The starting design is a 118-residue nanobody that sits against helices and adjoining loops of 3-deoxy-manno-octulosonate cytidylyltransferase from Aquificota. All structures and outcomes here are computed predictions, untested by experiment.

Target sequence: MAVIIIPARLGSTRLKNKLLLKAGGKPIIKWTAENCLRVKSAEKVIVATDSEQIMEVFKESKDIDVVLTPSDLKSGTDRVAFVARNLKTERVVNVQGDEPLIDPDDIDRLIRSLDRSDVSTLSFPLKDEGDYLNPNIVKVVTDKDNYALYFSRSPIPYCRDADFSQMARTYKNIILKHIGIYGYKWDVLMEFAYSMEESPIEQIEKLEQLRLLYNGYRIKVITAKKDTVGIDTEEDFKYFCKIVEEQENKG

Starting nanobody: QVQLQESGGGLVQPGGSLRLSCAASGSTSSIILMGWYRQVPGKERELVATIFKTRATRFADSARGRFTISRGNAKNTVYLQMNNLKPEDTAVYYCWSMASRSEPTLTWGQGTQVTVSS

Co-folded model of the target and the binder:
Amino acid sequence: MAVIIIPARLGSTRLKNKLLLKAGGKPIIKWTAENCLRVKSAEKVIVATDSEQIMEVFKESKDIDVVLTPSDLKSGTDRVAFVARNLKTERVVNVQGDEPLIDPDDIDRLIRSLDRSDVSTLSFPLKDEGDYLNPNIVKVVTDKDNYALYFSRSPIPYCRDADFSQMARTYKNIILKHIGIYGYKWDVLMEFAYSMEESPIEQIEKLEQLRLLYNGYRIKVITAKKDTVGIDTEEDFKYFCKIVEEQENKG
Amino acid sequence: QVQLQESGGGLVQPGGSLRLSCAASGSTSSIILMGWYRQVPGKERELVATIFKTRATRFADSARGRFTISRGNAKNTVYLQMNNLKPEDTAVYYCWSMASRSEPTLTWGQGTQVTVSS
Repeated sequence: MAVIIIPARLGSTRLKNKLLLKAGGKPIIKWTAENCLRVKSAEKVIVATDSEQIMEVFKESKDIDVVLTPSDLKSGTDRVAFVARNLKTERVVNVQGDEPLIDPDDIDRLIRSLDRSDVSTLSFPLKDEGDYLNPNIVKVVTDKDNYALYFSRSPIPYCRDADFSQMARTYKNIILKHIGIYGYKWDVLMEFAYSMEESPIEQIEKLEQLRLLYNGYRIKVITAKKDTVGIDTEEDFKYFCKIVEEQENKG
Repeated sequence: QVQLQESGGGLVQPGGSLRLSCAASGSTSSIILMGWYRQVPGKERELVATIFKTRATRFADSARGRFTISRGNAKNTVYLQMNNLKPEDTAVYYCWSMASRSEPTLTWGQGTQVTVSS
């Protein structure tokens, strides 16, 4: 069992107030939180926000707790840890507020992986060379036991002698995109947020999970059964609205 | 439960040093973090330094390079060595701890006054 904490800051710069944009009459943040309620191993879902507007979204919700957090927290993970520090729990999952499409069963598998790991995350096989080359899509390379060897915005593993398509077909489930959802043992999350200094490699890549690797922690990587797309741009939002409309028509 | 007792505060001139100590008692085996916050009257408590078990440490920017944090041999006492003290370091210093499988998970000491006067 785990507590799912959804950091929700209103001050997005790319798509203004994106967590409050509505698809099918419901704000994105509410879609994300209600999707997390479908996770079988979730004992509680908490929205952690600096915004009274986001708090109002959940005013009538009895199954989703909402907590006001300081606006000057430096990251979503710091916001999650701030809330978790007050909880008597052993497992915490960080789900971003703009991730309404993550499959609840994949989140459940991530939570269960903490039986044998301190930190876990998700990946999905890359199918498209454009994504492989895109520095906004994080790649992860794993060892034979599915622990992360490295995360990078660069195309790793490098396809030296053949094109991406040939390598992805030959070595199935090896060239992976990272899905930025994390499960933590509670004490490791507290160490990360309150006692680990930022590492040089995380500063260079702008990837906070490298702090864990740099400090000798292992990150278990679970291959998701379904891909997901977060809502970052107006195009992402329009795509999500289409999905919601299509699901409502099918009932 | 965990109980925390601070000591070592006092009055010091700018450029001086103080060593604060915090002794933990009670259910100490569940403690994962110990550290220090400080509070200037009328302001929120701010983090100064933390230590995870015996290894990982973190400092506020204003303390880095001037302060060190360590644990004693029994792991139940934490020390804050404060060097090159400045008037802006004047505050009440609180020891705090985080404990797994505890309610509350956070415990605070009573505080010890540090005054840096010119």

Residues are numbered sequentially along each chain, not by an antibody scheme. In the binder's first binding loop, CDR1, Ile32 and Leu33 rest on the target's Met190. CDR2 hydrogen-bonds along the target from Ala193 to Glu197, where framework Arg64 adds a salt bridge. In CDR3, Met98 lies against the target's Arg85, Met190 and Tyr194. Each design is made from, and compared with, the best so far, called the template.

Changing serine 100 to leucine in CDR3 is predicted to leave the binder far less able to bind the target. The serine rests against the target's Trp186, whereas the leucine variant cannot be placed reliably. A bulky side chain may not fit here, and the template stands.

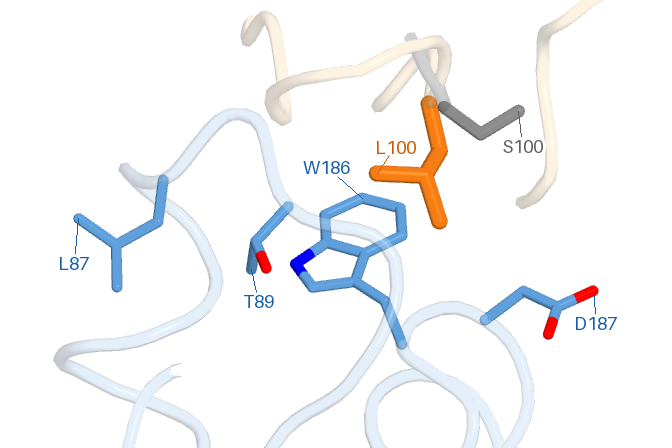
Serine 100 to leucine, laid onto the earlier pose near Trp186 and Asp187, with the old side chain gray, the new one orange and target residues blue. Throughout, dashed lines are the polar contacts of just the one model drawn; a bond that most other predictions lack is treated as absent in the text.

Once phenylalanine 52 to tryptophan, serine 100 to threonine and serine 102 to asparagine are introduced, the nanobody is expected to bind much more weakly. In the template, Phe52 of CDR2 lies against the target's Glu191, while in CDR3 Ser100 meets target Trp186 and Ser102 grazes target Lys88. All three side chains grow, but with no dependable model of the complex, none can be singled out. The edits are dropped.

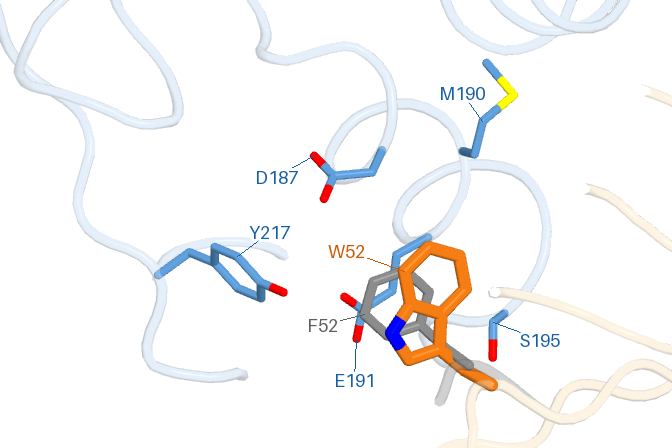
Phenylalanine 52 to tryptophan, with the target's Met190, Glu191 and Ser195.

With leucine 33 to methionine, phenylalanine 52 to threonine and alanine 56 to lysine, predicted affinity comes out behind the template's. The original CDR1 and CDR2 residues touch the target's Met190, Glu191 and Ser195, respectively. The variant's position is too uncertain to show which contact suffers, and the set is discarded.

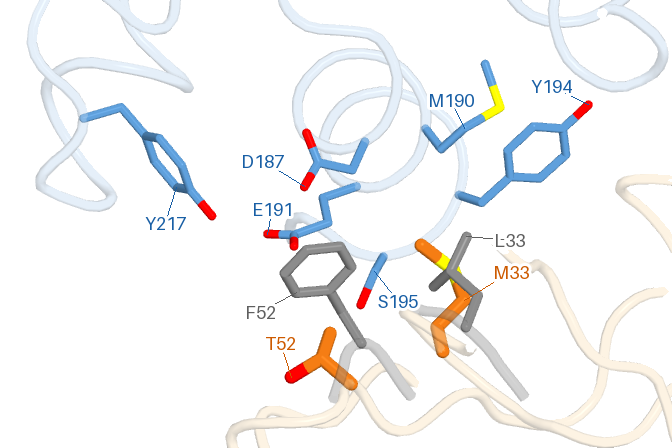
Leucine 33 to methionine and phenylalanine 52 to threonine, with the target's Met190, Glu191, Tyr194 and Ser195.

Judged against the template, serine 102 to glutamate confers essentially no change in modelled binding. The serine only brushes the target's Lys88, and the glutamate finds no lasting partner. An opposite charge nearby does not guarantee a salt bridge. The template keeps its serine.

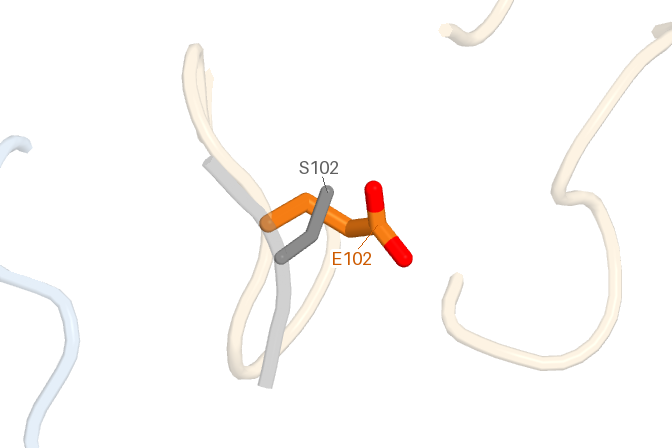
Serine 102 to glutamate, with no target residue close enough to be drawn.

In the serine 100 to asparagine variant, the binder's computed hold on the target is weaker. Serine's contact with the target's Trp186 gives way to a complex with no well-defined arrangement. Since polar asparagine and nonpolar leucine both lose ground, size may be the difficulty. Serine stays.

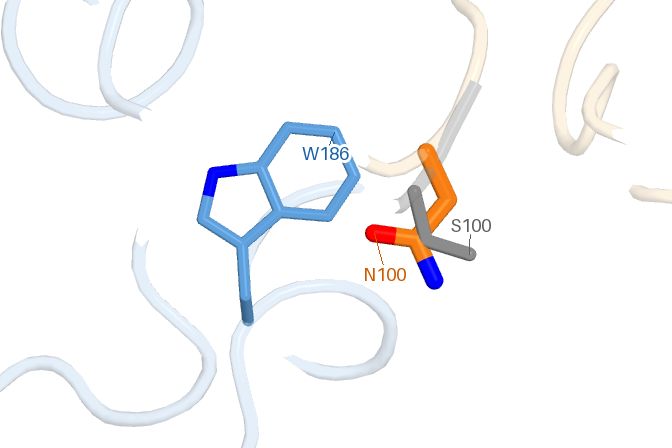
Serine 100 to asparagine, with the target's Trp186.

With leucine 106 changed to glutamine, affinity is predicted to increase. Leucine at this CDR3 position leans on the target's Arg85. Glutamine keeps that contact and adds a hydrogen bond to neighbouring Asn86, while the binder's Met98 gains contact with target Trp186. An amide seems to suit this polar patch better than a hydrocarbon does. This design becomes the template.

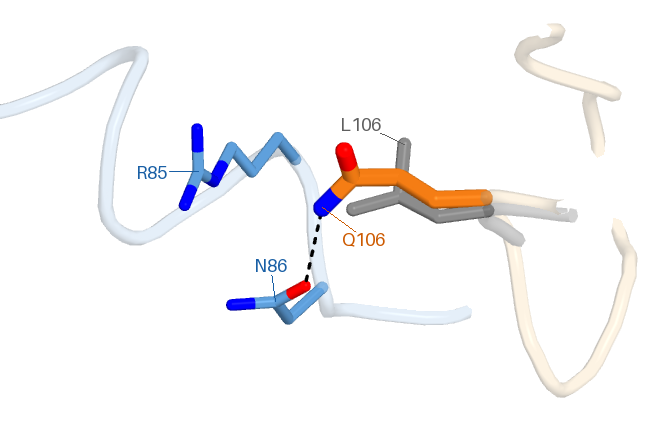
Leucine 106 to glutamine, with the target's Arg85 and Asn86.

Changing glutamine 106 to glutamate is expected to leave the binder less able to bind. Glutamate forms a salt bridge with the target's Arg85 but gives up the hydrogen bond to Asn86; elsewhere, binder Leu33 gains contact with target Tyr194. Unlike glutamine, a charged glutamate side chain cannot donate a hydrogen bond, and the ion pair apparently does not compensate. Glutamine is retained.

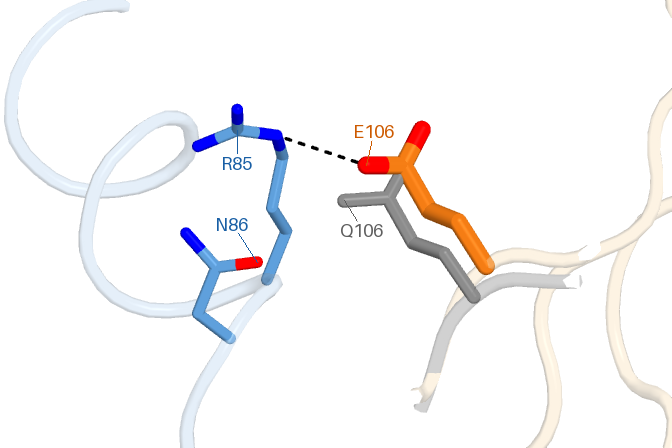
Glutamine 106 to glutamate, with the target's Arg85 and Asn86.

Once phenylalanine 52 to threonine is introduced alone, the nanobody is predicted to become a tighter binder. Phenylalanine lies against the target's Glu191 and bonds through its backbone to Ser195, whereas threonine only skims both. The binder's Leu33 now reaches Glu191, but its Ala56 loses touch with that residue, and its Arg58 loses a hydrogen bond to the backbone of target Phe192. These contacts do not readily explain the gain. The design becomes the template, showing that an edit from a losing group can deserve a separate test.

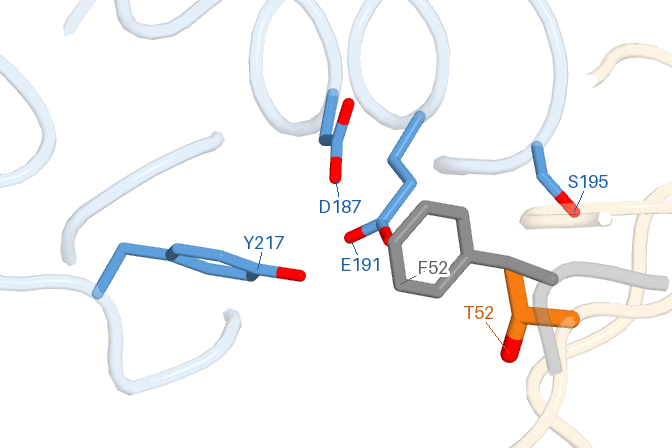
Phenylalanine 52 to threonine, with the target's Asp187, Glu191 and Ser195.

When glutamine 106 to glutamate is made on this template, computed affinity again comes out behind. This time glutamate makes no salt bridge and hardly reaches the target's Arg85, and the bond to Asn86 is gone. The binder's Met98 also parts from Arg85. Glutamine stays, now favoured in two backgrounds.

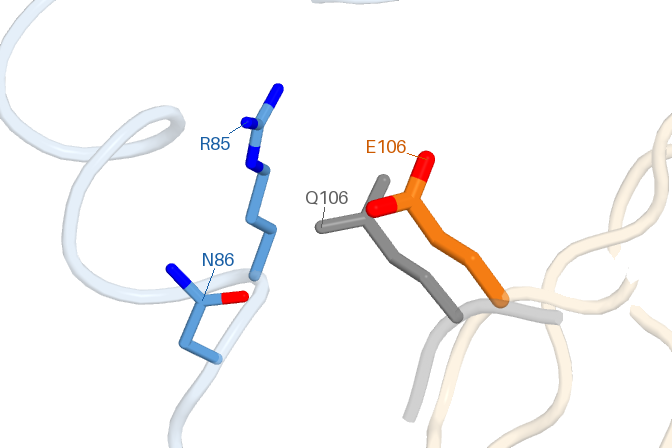
Glutamine 106 to glutamate, shown beside the target's Arg85 and Asn86.

Relative to the template, threonine 105 to glycine confers greatly diminished binding in the model. This CDR3 threonine hydrogen-bonds to the backbone of the target's Arg85 and presses against Trp186; glycine keeps only a glancing contact with Arg85. The binder's Ser100, which in this template hydrogen-bonds to target Asp187, trades that bond for contact with Trp186. Glycine probably removes an anchor and loosens the loop, and it is not kept.

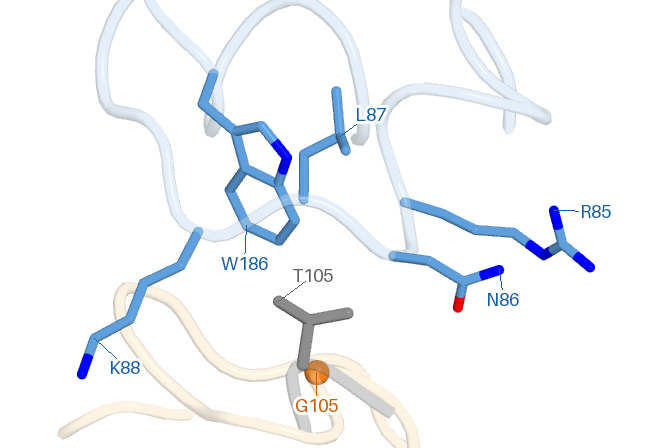
Threonine 105 to glycine, with the target's Arg85, Asn86 and Trp186.

In the isoleucine 32 to threonine variant, the binder's predicted hold is far weaker. Isoleucine spans the target's Trp186, Asp187 and Met190. Threonine hydrogen-bonds to Asp187 and touches Glu191 but leaves both hydrophobic residues, and the binder's Ser100 loses its own bond to Asp187. The new polar contact appears a poor exchange for nonpolar packing, so isoleucine remains.

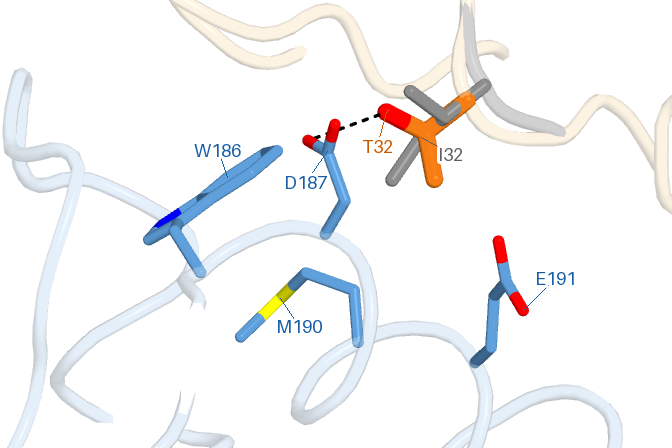
Isoleucine 32 to threonine, with the target's Trp186, Asp187, Met190 and Glu191.

With threonine 50 to isoleucine, isoleucine 51 to leucine and threonine 57 to aspartate, all in CDR2, affinity is expected to decrease sharply. The binder's Thr50 hydrogen-bonds to the target's Tyr194 backbone and to Ser195, while the other two residues make only marginal contact. The variant has no trustworthy placement. Losing the Thr50 hydroxyl could matter, as could bringing an acid near target Glu197, but these effects are not separated. The template is unchanged.

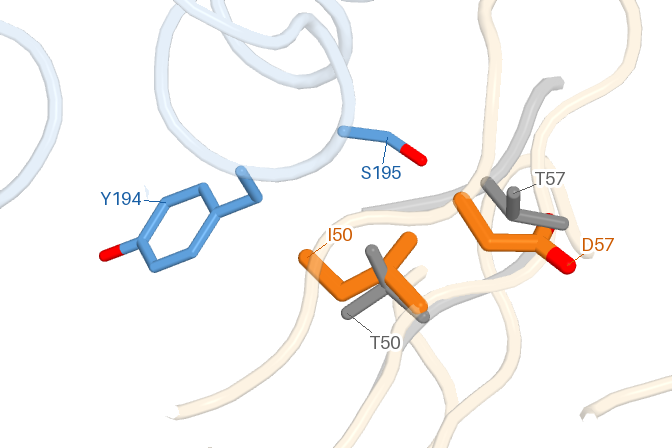
Threonine 50 to isoleucine and threonine 57 to aspartate, laid onto the earlier pose beside the target's Tyr194 and Ser195.

Changing tryptophan 96 to valine is predicted to leave the binder far less able to bind. At the base of CDR3, tryptophan meets the target's Tyr194, while valine makes no steady contact. The binder's Met98 also loses target Arg85 and Trp186, and its Leu33 loses Glu191, although its Ser100 gains Trp186. The large ring may both reach the target and brace its neighbours, and it stays.

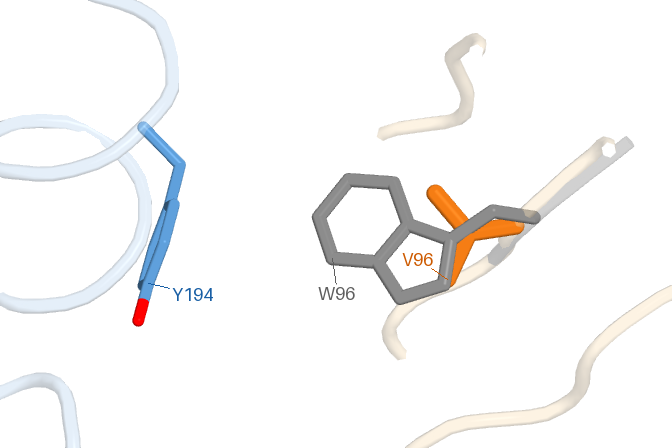
Tryptophan 96 to valine, with the target's Tyr194.

Once serine 100 to proline is introduced, the modelled nanobody becomes a much weaker binder. Serine hydrogen-bonds to the target's Asp187, and no convincing complex emerges for proline. Proline lacks the hydroxyl and restricts the backbone, so it may, like the earlier replacements, fit poorly where a small polar residue sits. The edit is dropped.

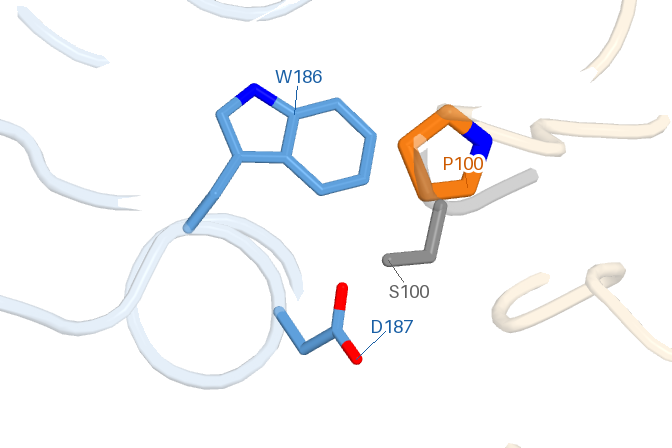
Serine 100 to proline, with the target's Trp186 and Asp187.

With leucine 33 to isoleucine, arginine 58 to lysine and arginine 101 to methionine, predicted affinity comes out ahead of the template's. The binder's Ile33 keeps target Met190 and Glu191 and adds Ser195, while its Thr52 settles against Glu191. Lys58 in CDR2 retains arginine's hydrogen bond to the target's Ala193 backbone, loses the one to Met196, and lies along Tyr194 through Glu197. The close approach to the target's like-charged Arg211 disappears.

In CDR3, Met101 gives up a salt bridge with the target's Glu90 and lies across Lys88, Thr89 and Glu90. Broader packing and less repulsion may both help, but no single edit can take the credit. All three are kept.

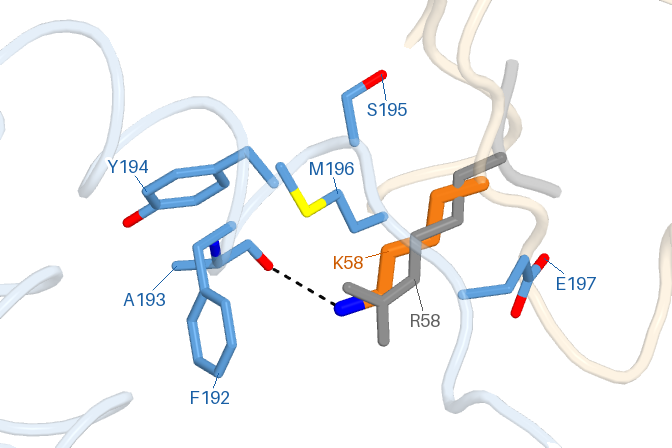
Arginine 58 to lysine, with the target's Phe192 through Glu197.

This last design is the best overall and is predicted to bind far better than the start. It carries leucine 33 to isoleucine, phenylalanine 52 to threonine, arginine 58 to lysine, arginine 101 to methionine and leucine 106 to glutamine.

Final nanobody: QVQLQESGGGLVQPGGSLRLSCAASGSTSSIIIMGWYRQVPGKERELVATITKTRATKFADSARGRFTISRGNAKNTVYLQMNNLKPEDTAVYYCWSMASMSEPTQTWGQGTQVTVSS

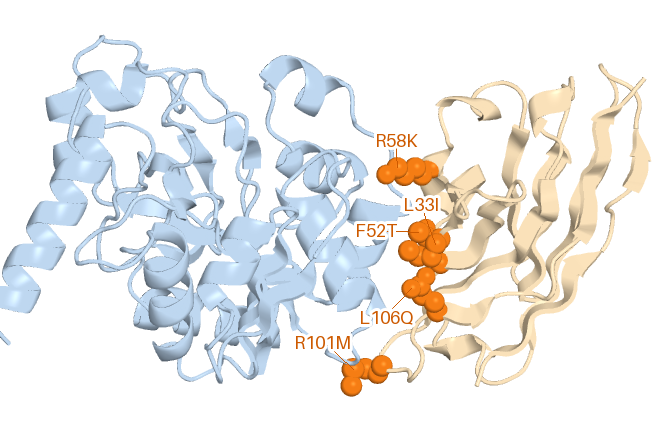
The final complex, with the target pale blue, the binder pale orange and side chains that differ from the start as orange spheres.

The predictions favour a binder that covers the target's Trp186, Met190 and Tyr194 with substantial hydrophobic side chains, here Ile32, Ile33, Trp96 and Met98. Around that core they favour neutral hydrogen-bonding groups: a small Ser100 for target Asp187, Thr105 for the target's Arg85 backbone, and Gln106 for target Asn86. The target's Ala193 to Glu197 stretch is held by the binder's Thr50, CDR2 backbone and Arg64. Threonine is preferred to phenylalanine at binder position 52, while Ile33, Lys58 and Met101 are supported only as a group.

On the binder, the predictions argue against larger residues or proline at 100, glutamate at 106, a smaller polar residue at 32, and cutting back the side chains at 96 or 105.